# Fitting a nanobody to a Methanospirillum endonuclease

This site on a Methanospirillum endonuclease poses a mixed chemical problem. Its strands display leucine, isoleucine and tryptophan, while nearby loops and helices add arginine, glutamine and threonine. A binder has to cover the greasy surface without leaving polar groups stranded away from water.

Target sequence: MSDTPDYSTCRTSPHAARRLLQELGYTALRIVTPTLPIDIIAWKNRQDILLIKVKSMRRPLKKDRLVSEMNPLFQMAASGTCPGTIQLWIRRAAIWDRYHVMAGGFAAIKEGVHGI

Starting nanobody: EVQLVESGGGLVQPGGSLTLSCAASGFKEGPNFMAWYRQAPGKKRELVAFIFIGGGTWYMDSVKGRFTISRDNAKNSVYLQMNSLRAEDTAVYYCAAVPPFSTDYSWGQGTLVTVSS

Computed backbone of the complex, before any changes:
Amino acid sequence: MSDTPDYSTCRTSPHAARRLLQELGYTALRIVTPTLPIDIIAWKNRQDILLIKVKSMRRPLKKDRLVSEMNPLFQMAASGTCPGTIQLWIRRAAIWDRYHVMAGGFAAIKEGVHGI
Amino acid sequence: EVQLVESGGGLVQPGGSLTLSCAASGFKEGPNFMAWYRQAPGKKRELVAFIFIGGGTWYMDSVKGRFTISRDNAKNSVYLQMNSLRAEDTAVYYCAAVPPFSTDYSWGQGTLVTVSS
Repeated sequence: MSDTPDYSTCRTSPHAARRLLQELGYTALRIVTPTLPIDIIAWKNRQDILLIKVKSMRRPLKKDRLVSEMNPLFQMAASGTCPGTIQLWIRRAAIWDRYHVMAGGFAAIKEGVHGI
Repeated sequence: EVQLVESGGGLVQPGGSLTLSCAASGFKEGPNFMAWYRQAPGKKRELVAFIFIGGGTWYMDSVKGRFTISRDNAKNSVYLQMNSLRAEDTAVYYCAAVPPFSTDYSWGQGTLVTVSS
């Protein structure tokens, strides 16, 4: 009998993301405010700080929609004062697609939320 | 017990300045994350600025260039220098910090800033 993480008990994707971060040893603070384009600030130490936007999708986003969703994150990255790395986490059912977001673009993160 | 005490609020004319202070006590080690929120009457509380222990900062768009957040780690204090104040900045300002081993903020009681002619 194998044990797998049961993400079906998490009511929202930000809650699920926060639980995964906590299992990886992060302090994960959920932020709900109209003034910040991210949902979670997470850290282990001064050097390992993540600023994470979480989205839930039923269908894969087309590339132009994905880029459009990243616009506030690109602007935040371009500010030059960001205290950590910016990521976009997209949940589709039991699957997470994660991206590093930088001022000039984005890159998929291959080592996953489950990959310790 | 962790306590956060704000001070420095008051009545100021448009274009004026105020410095808000927040002293945190009861932390064995200083919090990694400190923030200022504000809440205007009838509106939801909103994040104004934050500062991380390493010095990284963030500001909401409407206060960039006018407000400066800073911290004194030896005193476990955070400050908000507010310049070029506008009527829309009128709110109760709250200090917030994340205690060690906590998954949520500790909050201060708030300090009122009123910007009016």

All structures and effects here are computed, with each verdict coming from a model's assessment of the predicted interface instead of an experiment. Each mutant is compared with the template, the best design so far. Substitutions are always in the binder, and numbering is sequential along each chain, not an antibody scheme.

## Isoleucine in place of Phe52 and Thr103, tyrosine in place of Val98

Phe52 in CDR2 rests against target Ile41, Trp43 and Ile49. In CDR3, Val98 meets target Leu29 and Trp43, while Thr103 grazes Arg18, Gln22, Ala28 and Leu29. The predicted effect is strongly negative, and the model finds no reliable pose. Disrupted hydrophobic packing is plausible, but no single substitution can be blamed.

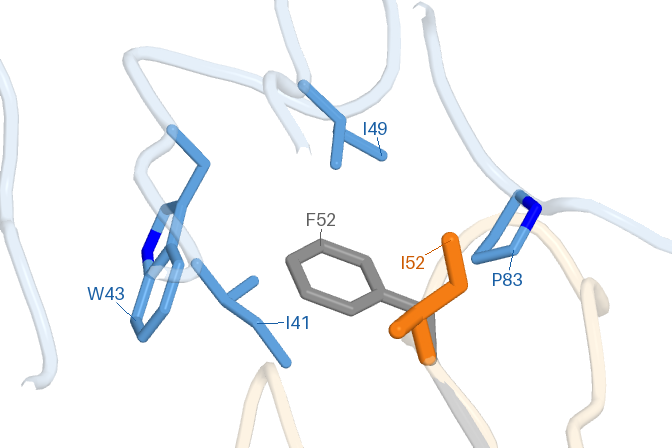
Isoleucine (orange) in place of Phe52 (gray), overlaid on the template's pose beside target Ile41, Trp43, Ile49 and Pro83 (blue). Only one of the repeated predictions is pictured each time, with dashes for its possible hydrogen bonds; the description keeps to bonds found in a majority of the models.

## Isoleucine in place of Phe52, tyrosine in place of Ser102, arginine in place of Tyr105

Phe52 covers the same hydrophobic patch, while in CDR3 Ser102 brushes target Thr27 and Tyr105 lies against Leu29. This mutant is far less likely to bind, by the model, and cannot be placed confidently. Both mutants so far remove Phe52, which casts suspicion on that loss without isolating it.

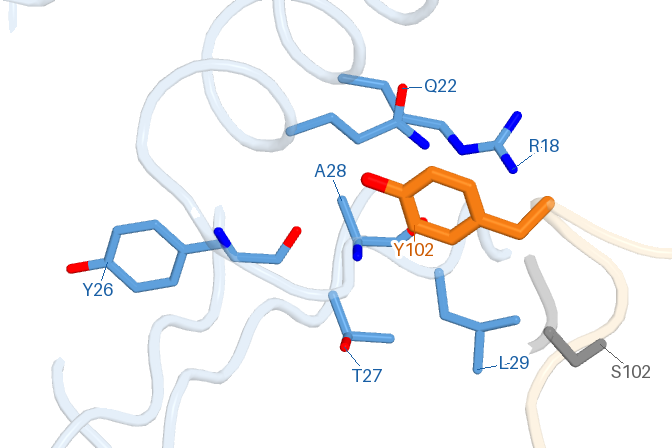
Tyrosine in place of Ser102, overlaid on the template's pose near target Arg18, Gln22 and Thr27.

## Serine in place of Thr103

Thr103 makes only glancing contact with target Arg18, Gln22, Ala28 and Leu29. Removing its methyl group is predicted to improve binding greatly. Ser103 hydrogen-bonds to target Arg18 through both backbone and side chain, perhaps because the slimmer residue lets the loop settle against the helix. This mutant becomes the template.

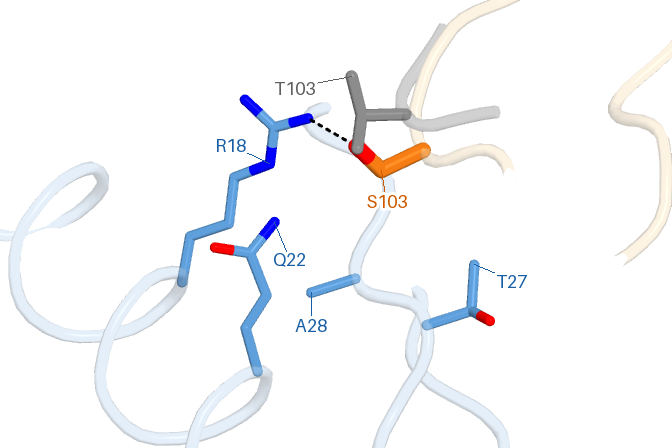
Serine in place of Thr103, with target Arg18, Gln22, Thr27 and Ala28.

## Tryptophan in place of Gly54, tyrosine in place of Trp58, isoleucine in place of Tyr105

In CDR2, Gly54 skims target Arg46 and Trp58 covers Thr35 and Leu36. Tyr105 now meets target Leu29 and Ile31. Predicted binding is essentially unchanged. Trp54 reaches target Trp43, Asn45, Arg46 and Ile49, Tyr58 trades Thr35 for Met76, and Ile105 keeps only Leu29. Binder Phe52 loses target Ile41, so gains and losses may cancel.

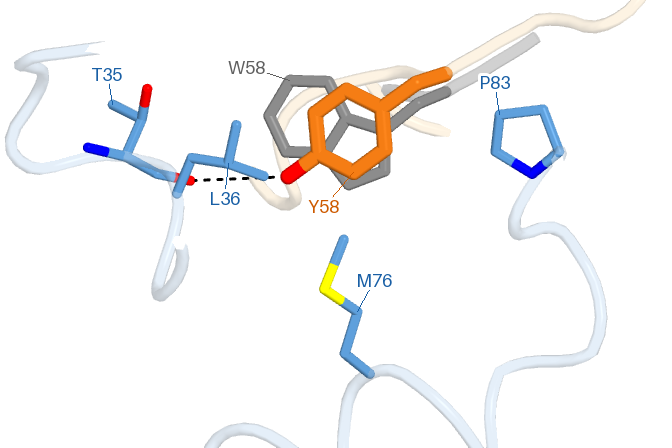
Tyrosine in place of Trp58, with target Thr35, Leu36, Met76 and Pro83.

## Phenylalanine in place of Tyr105

Tyr105 leans on target Leu29 and Ile31. Deleting its hydroxyl is computed to be neutral. Phe105 retains the Leu29 contact, and elsewhere binder Thr57 gains hydrogen bonds to target Thr81. The hydroxyl appears dispensable.

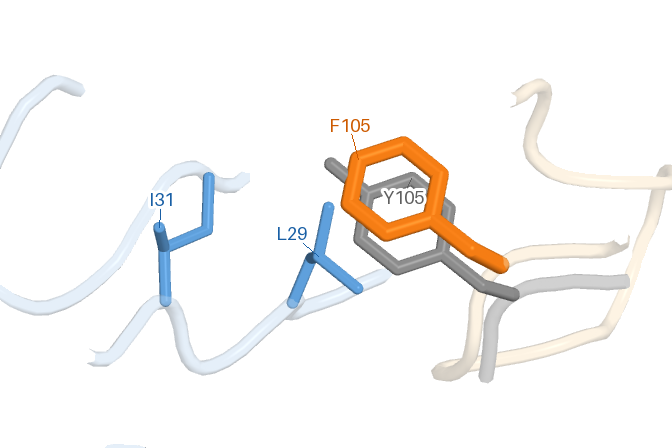
Phenylalanine in place of Tyr105, with target Leu29 and Ile31.

## Lysine in place of Asp104

Asp104 in CDR3 only brushes target Leu29. Reversing its charge is predicted to impair binding. Lys104 finds no stable partner, and binder Glu46 loses target Pro34. A positive charge may be unwelcome near target Arg18.

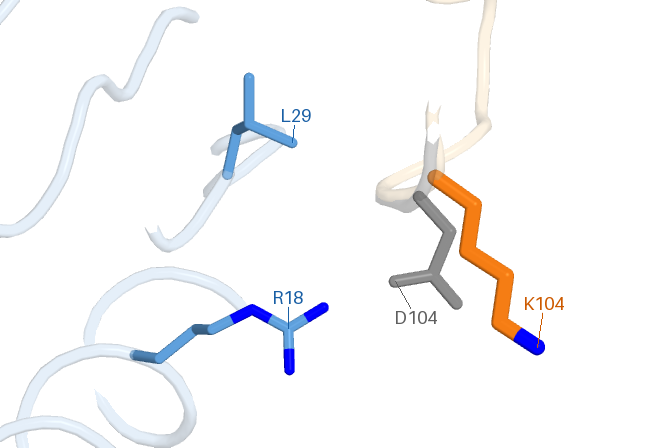
Lysine in place of Asp104, with target Arg18 and Leu29.

## Glutamate in place of Ser103

Ser103 holds target Arg18 by backbone and side chain. The predicted effect is negative. Glu103 keeps the backbone bond and rests on target Gln22, but the side-chain bond disappears. Despite its complementary charge, glutamate may be too long.

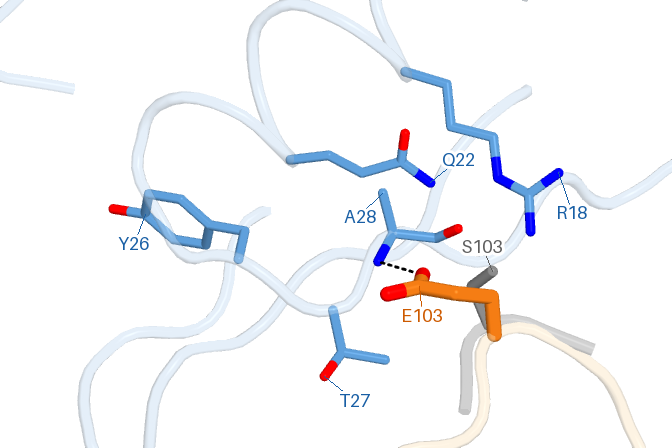
Glutamate in place of Ser103, with target Arg18, Gln22 and Ala28.

## Glycine in place of Ser102

Ser102 has only marginal contact with target Thr27. The substitution is computed to be unfavorable. Glycine grazes the same residue, so local contacts offer no explanation, though added flexibility could unsettle CDR3.

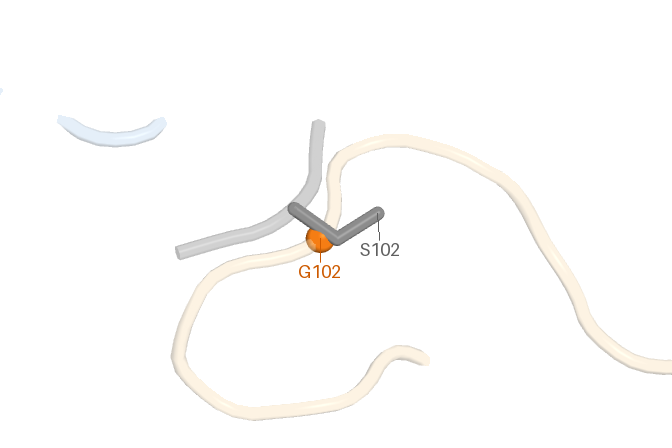
Glycine in place of Ser102, with no target residue close enough to draw.

## Glutamate in place of Ser102 and Asp104, phenylalanine in place of Tyr105

Ser102 and Asp104 skim target Thr27 and Leu29 respectively, and Tyr105 contacts Leu29 and Ile31. The combination is predicted to impair binding severely. Both glutamates remain peripheral, and Phe105 keeps target Leu29. Since phenylalanine alone is neutral, the glutamates probably contribute.

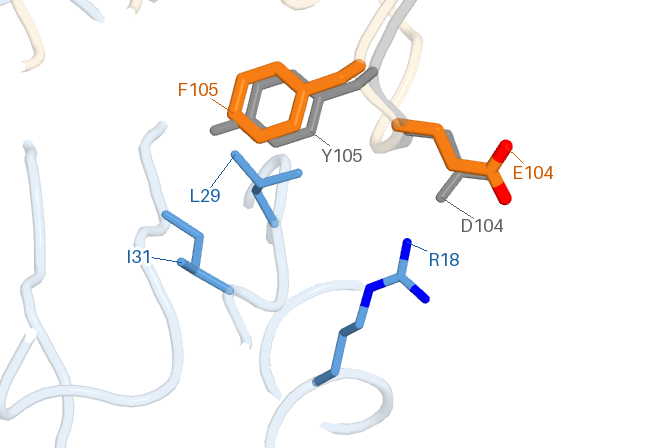
Phenylalanine in place of Tyr105 and glutamate in place of Asp104, with target Arg18, Leu29 and Ile31.

## Aspartate in place of Ser103

Serine's hydroxyl and backbone both bond to target Arg18. By the model, this mutant is about as likely to bind as the template. Asp103 keeps the backbone bond and adds hydrogen bonds to target Gln22 and the Ala28 backbone, which may offset losing the hydroxyl. The template retains serine.

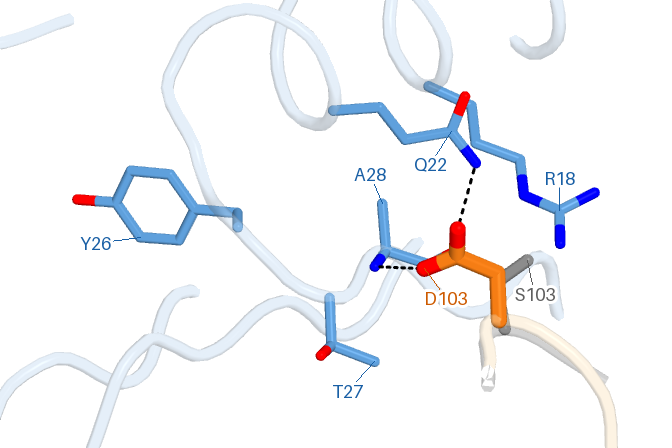
Aspartate in place of Ser103, with target Arg18, Gln22 and Ala28.

## Phenylalanine in place of Asn32, threonine in place of Ile53, isoleucine in place of Tyr105

Asn32 in CDR1 touches target Trp43, Ile53 in CDR2 grazes Arg46, and Tyr105 meets Leu29 and Ile31. The predicted effect is positive. Phe32 spreads across target Trp43, Asn45, Arg46 and Ile49, while Thr53 stays peripheral and Ile105 keeps Leu29. Broader aromatic packing is a plausible cause, though it is not tested alone. All three substitutions enter the template.

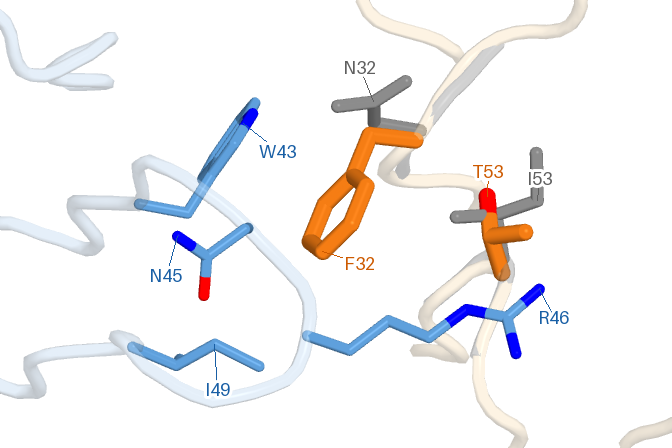
Phenylalanine in place of Asn32 and threonine in place of Ile53, with target Trp43, Asn45, Arg46 and Ile49.

## Leucine in place of Phe33

Phe33 in CDR1 sits on target Leu29, Ile41 and Trp43. Predicted binding hardly moves. Leu33 only skims target Leu29 and Ile41, and some neighboring packing disappears. New hydrogen bonds from binder Thr57 to target Thr81 may compensate.

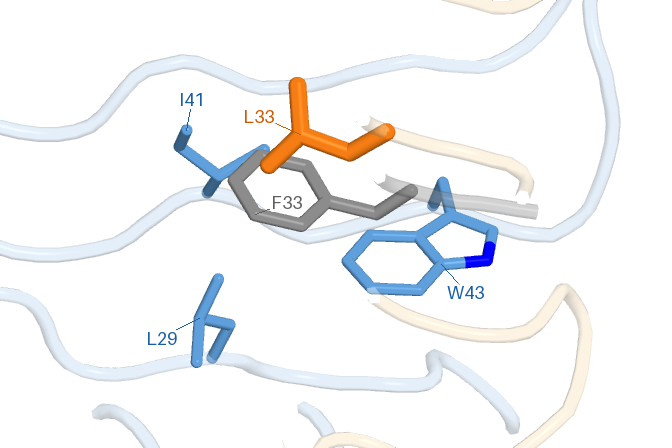
Leucine in place of Phe33, with target Leu29, Ile41 and Trp43.

## Phenylalanine in place of Ile105

Ile105 rests on target Leu29. With a ring here, the nanobody is less likely to bind, by the model. Phe105 adds target Ile31 and binder Trp58 gains target Met76, so the contacts do not explain the decline.

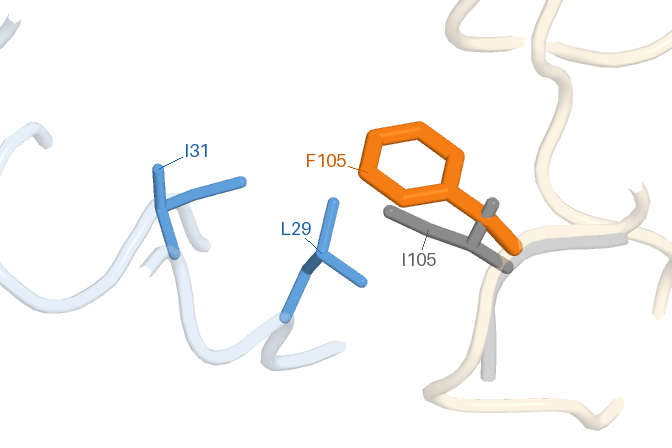
Phenylalanine in place of Ile105, with target Leu29 and Ile31.

## Isoleucine in place of Thr53, glutamate in place of Asp104, phenylalanine in place of Ile105

Thr53 and Asp104 lightly touch target Arg46 and Arg18 respectively, and Ile105 meets Leu29. Together the substitutions are computed to be neutral. Ile53 settles against target Arg46, Glu104 has no steady partner, and Phe105 keeps Leu29. Gains elsewhere, including bonds from binder Thr57 to target Thr81, may balance phenylalanine's cost.

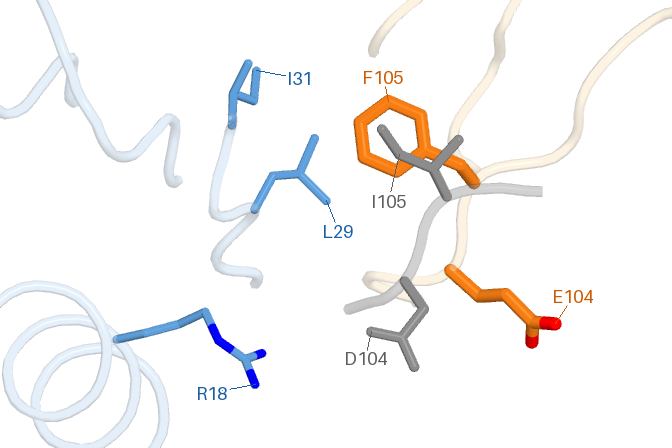
Phenylalanine in place of Ile105 and glutamate in place of Asp104, with target Arg18, Leu29 and Ile31.

## Tyrosine in place of Phe32, aspartate in place of Gly54, asparagine in place of Thr57

Phe32 covers target Trp43, Asn45, Arg46 and Ile49. In CDR2, Gly54 brushes target Arg46, and Thr57 skims Thr81 and Pro83. The predicted effect is sharply negative, with no dependable pose. Burying extra polar groups could be costly, but their individual roles are unresolved.

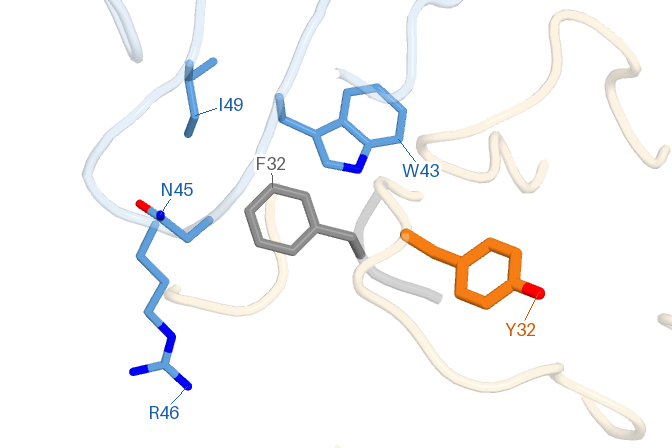
Tyrosine in place of Phe32, overlaid on the template's pose beside target Trp43, Asn45, Arg46 and Ile49.

## Threonine in place of Ser103, glutamate in place of Asp104, phenylalanine in place of Ile105

The Ser103 backbone bonds to target Arg18, which Asp104 grazes, and Ile105 contacts target Leu29. This set is predicted to impair binding. Thr103 gives up the bond and joins Phe105 against target Leu29, while Glu104 lacks a partner. That fits the earlier preference for serine, although Phe105 alone is also unfavorable.

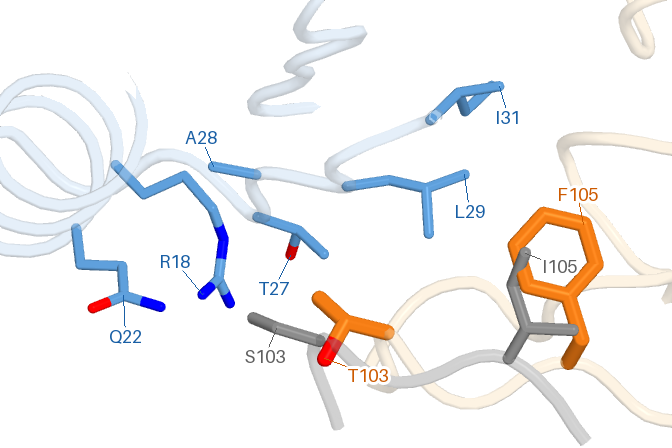
Threonine in place of Ser103 and phenylalanine in place of Ile105, with target Arg18, Gln22, Leu29 and Ile31.

## Tyrosine in place of Phe50 and Phe52, isoleucine in place of Asp104

Both CDR2 rings contact target Ile41 and Pro83, with Phe52 also reaching Trp43 and Ile49. Asp104 brushes target Arg18. The mutant is computed to be highly unfavorable, and its placement is uncertain. Hydroxyls may fit poorly against this greasy patch, though losing Asp104 could also matter.

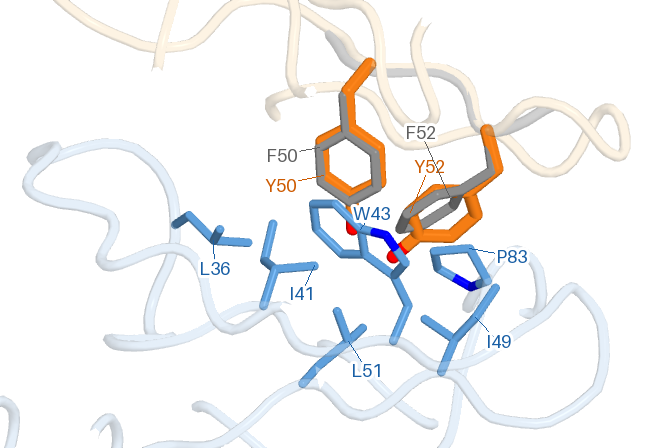
Tyrosine in place of Phe50 and Phe52, overlaid on the template's pose near target Ile41, Trp43, Ile49 and Pro83.

## Isoleucine in place of Thr53

Thr53 scarcely reaches target Arg46. Restoring isoleucine leaves predicted binding about level, despite closer packing on that arginine. This suggests that the earlier triple substitution owes its gain to Phe32, Ile105 or both.

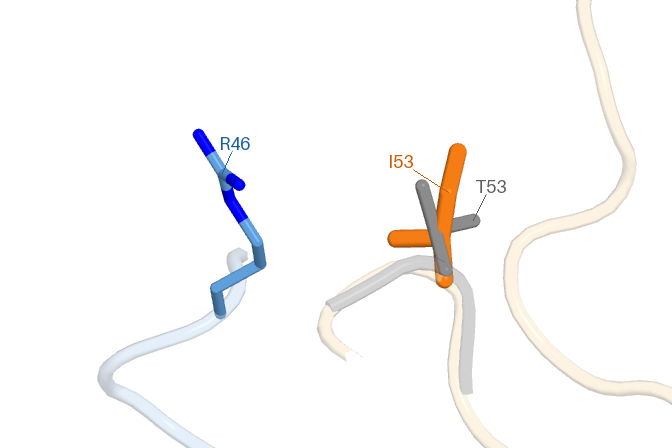
Isoleucine in place of Thr53, with target Arg46.

## Methionine in place of Gly56 and Trp58, valine in place of Ser103

In CDR2, Gly56 grazes target Pro83, and Trp58 covers Thr35, Leu36 and Pro83. Ser103 bonds to target Arg18. By the model, binding becomes much less likely. Met56 reaches target Arg46, Ile49 and Pro83, and Met58 meets Leu51, Met76 and Pro83. However, Val103 loses the Arg18 bond, and binder framework residues Glu46 and Leu47 let go of target Thr35. The new packing apparently cannot repay those losses.

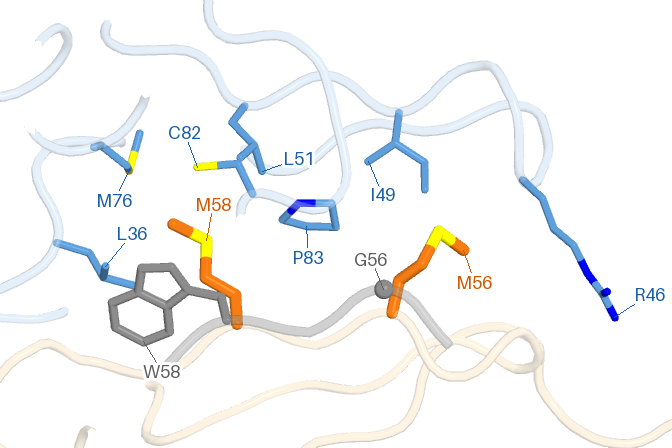
Methionine in place of Trp58 and Gly56, with target Arg46, Ile49, Leu51, Met76 and Pro83.

## What this target wants from a binder

The best design carries phenylalanine in place of Asn32, threonine in place of Ile53, serine in place of Thr103 and isoleucine in place of Tyr105. Its modelled interface is confident, and it is predicted to bind far better than the starting nanobody.

Final sequence: EVQLVESGGGLVQPGGSLTLSCAASGFKEGPFFMAWYRQAPGKKRELVAFIFTGGGTWYMDSVKGRFTISRDNAKNSVYLQMNSLRAEDTAVYYCAAVPPFSSDISWGQGTLVTVSS

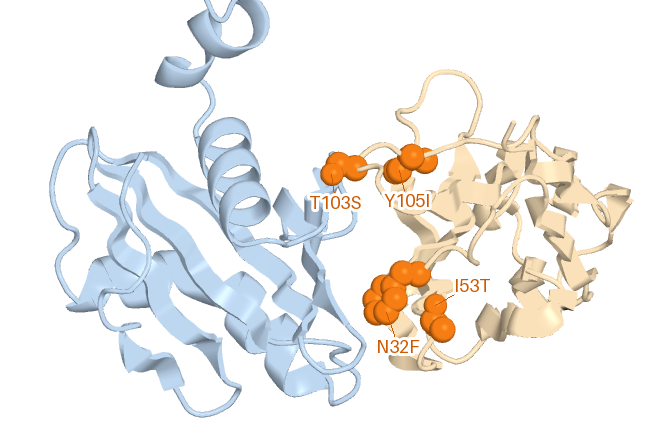
The final complex, with the target pale blue, the binder pale orange and the substituted side chains as orange spheres.

The predictions favor a hydrophobic face over the target's strands. Binder Phe32, Phe33, Phe50, Phe52, Val98 and Ile105 together cover target Leu29, Ile41, Trp43 and Ile49. Leucine is tolerated at binder position 33, and position 53 accepts threonine or isoleucine. At 105, isoleucine is preferred to phenylalanine when nothing else changes. Alongside, binder Trp58 and framework Glu46, Leu47 and Met60 hold the target loop from Thr33 to Leu36, with Leu47 supplying backbone hydrogen bonds.

The clearest predicted preference is at binder position 103, for a short polar side chain, serine or aspartate, with the backbone bonded to target Arg18. The predictions argue against threonine or glutamate there, glycine at 102 and lysine at 104. Mutants that replace Phe52 or add hydroxyls to the central rings also fare badly, although that warning rests entirely on combined substitutions.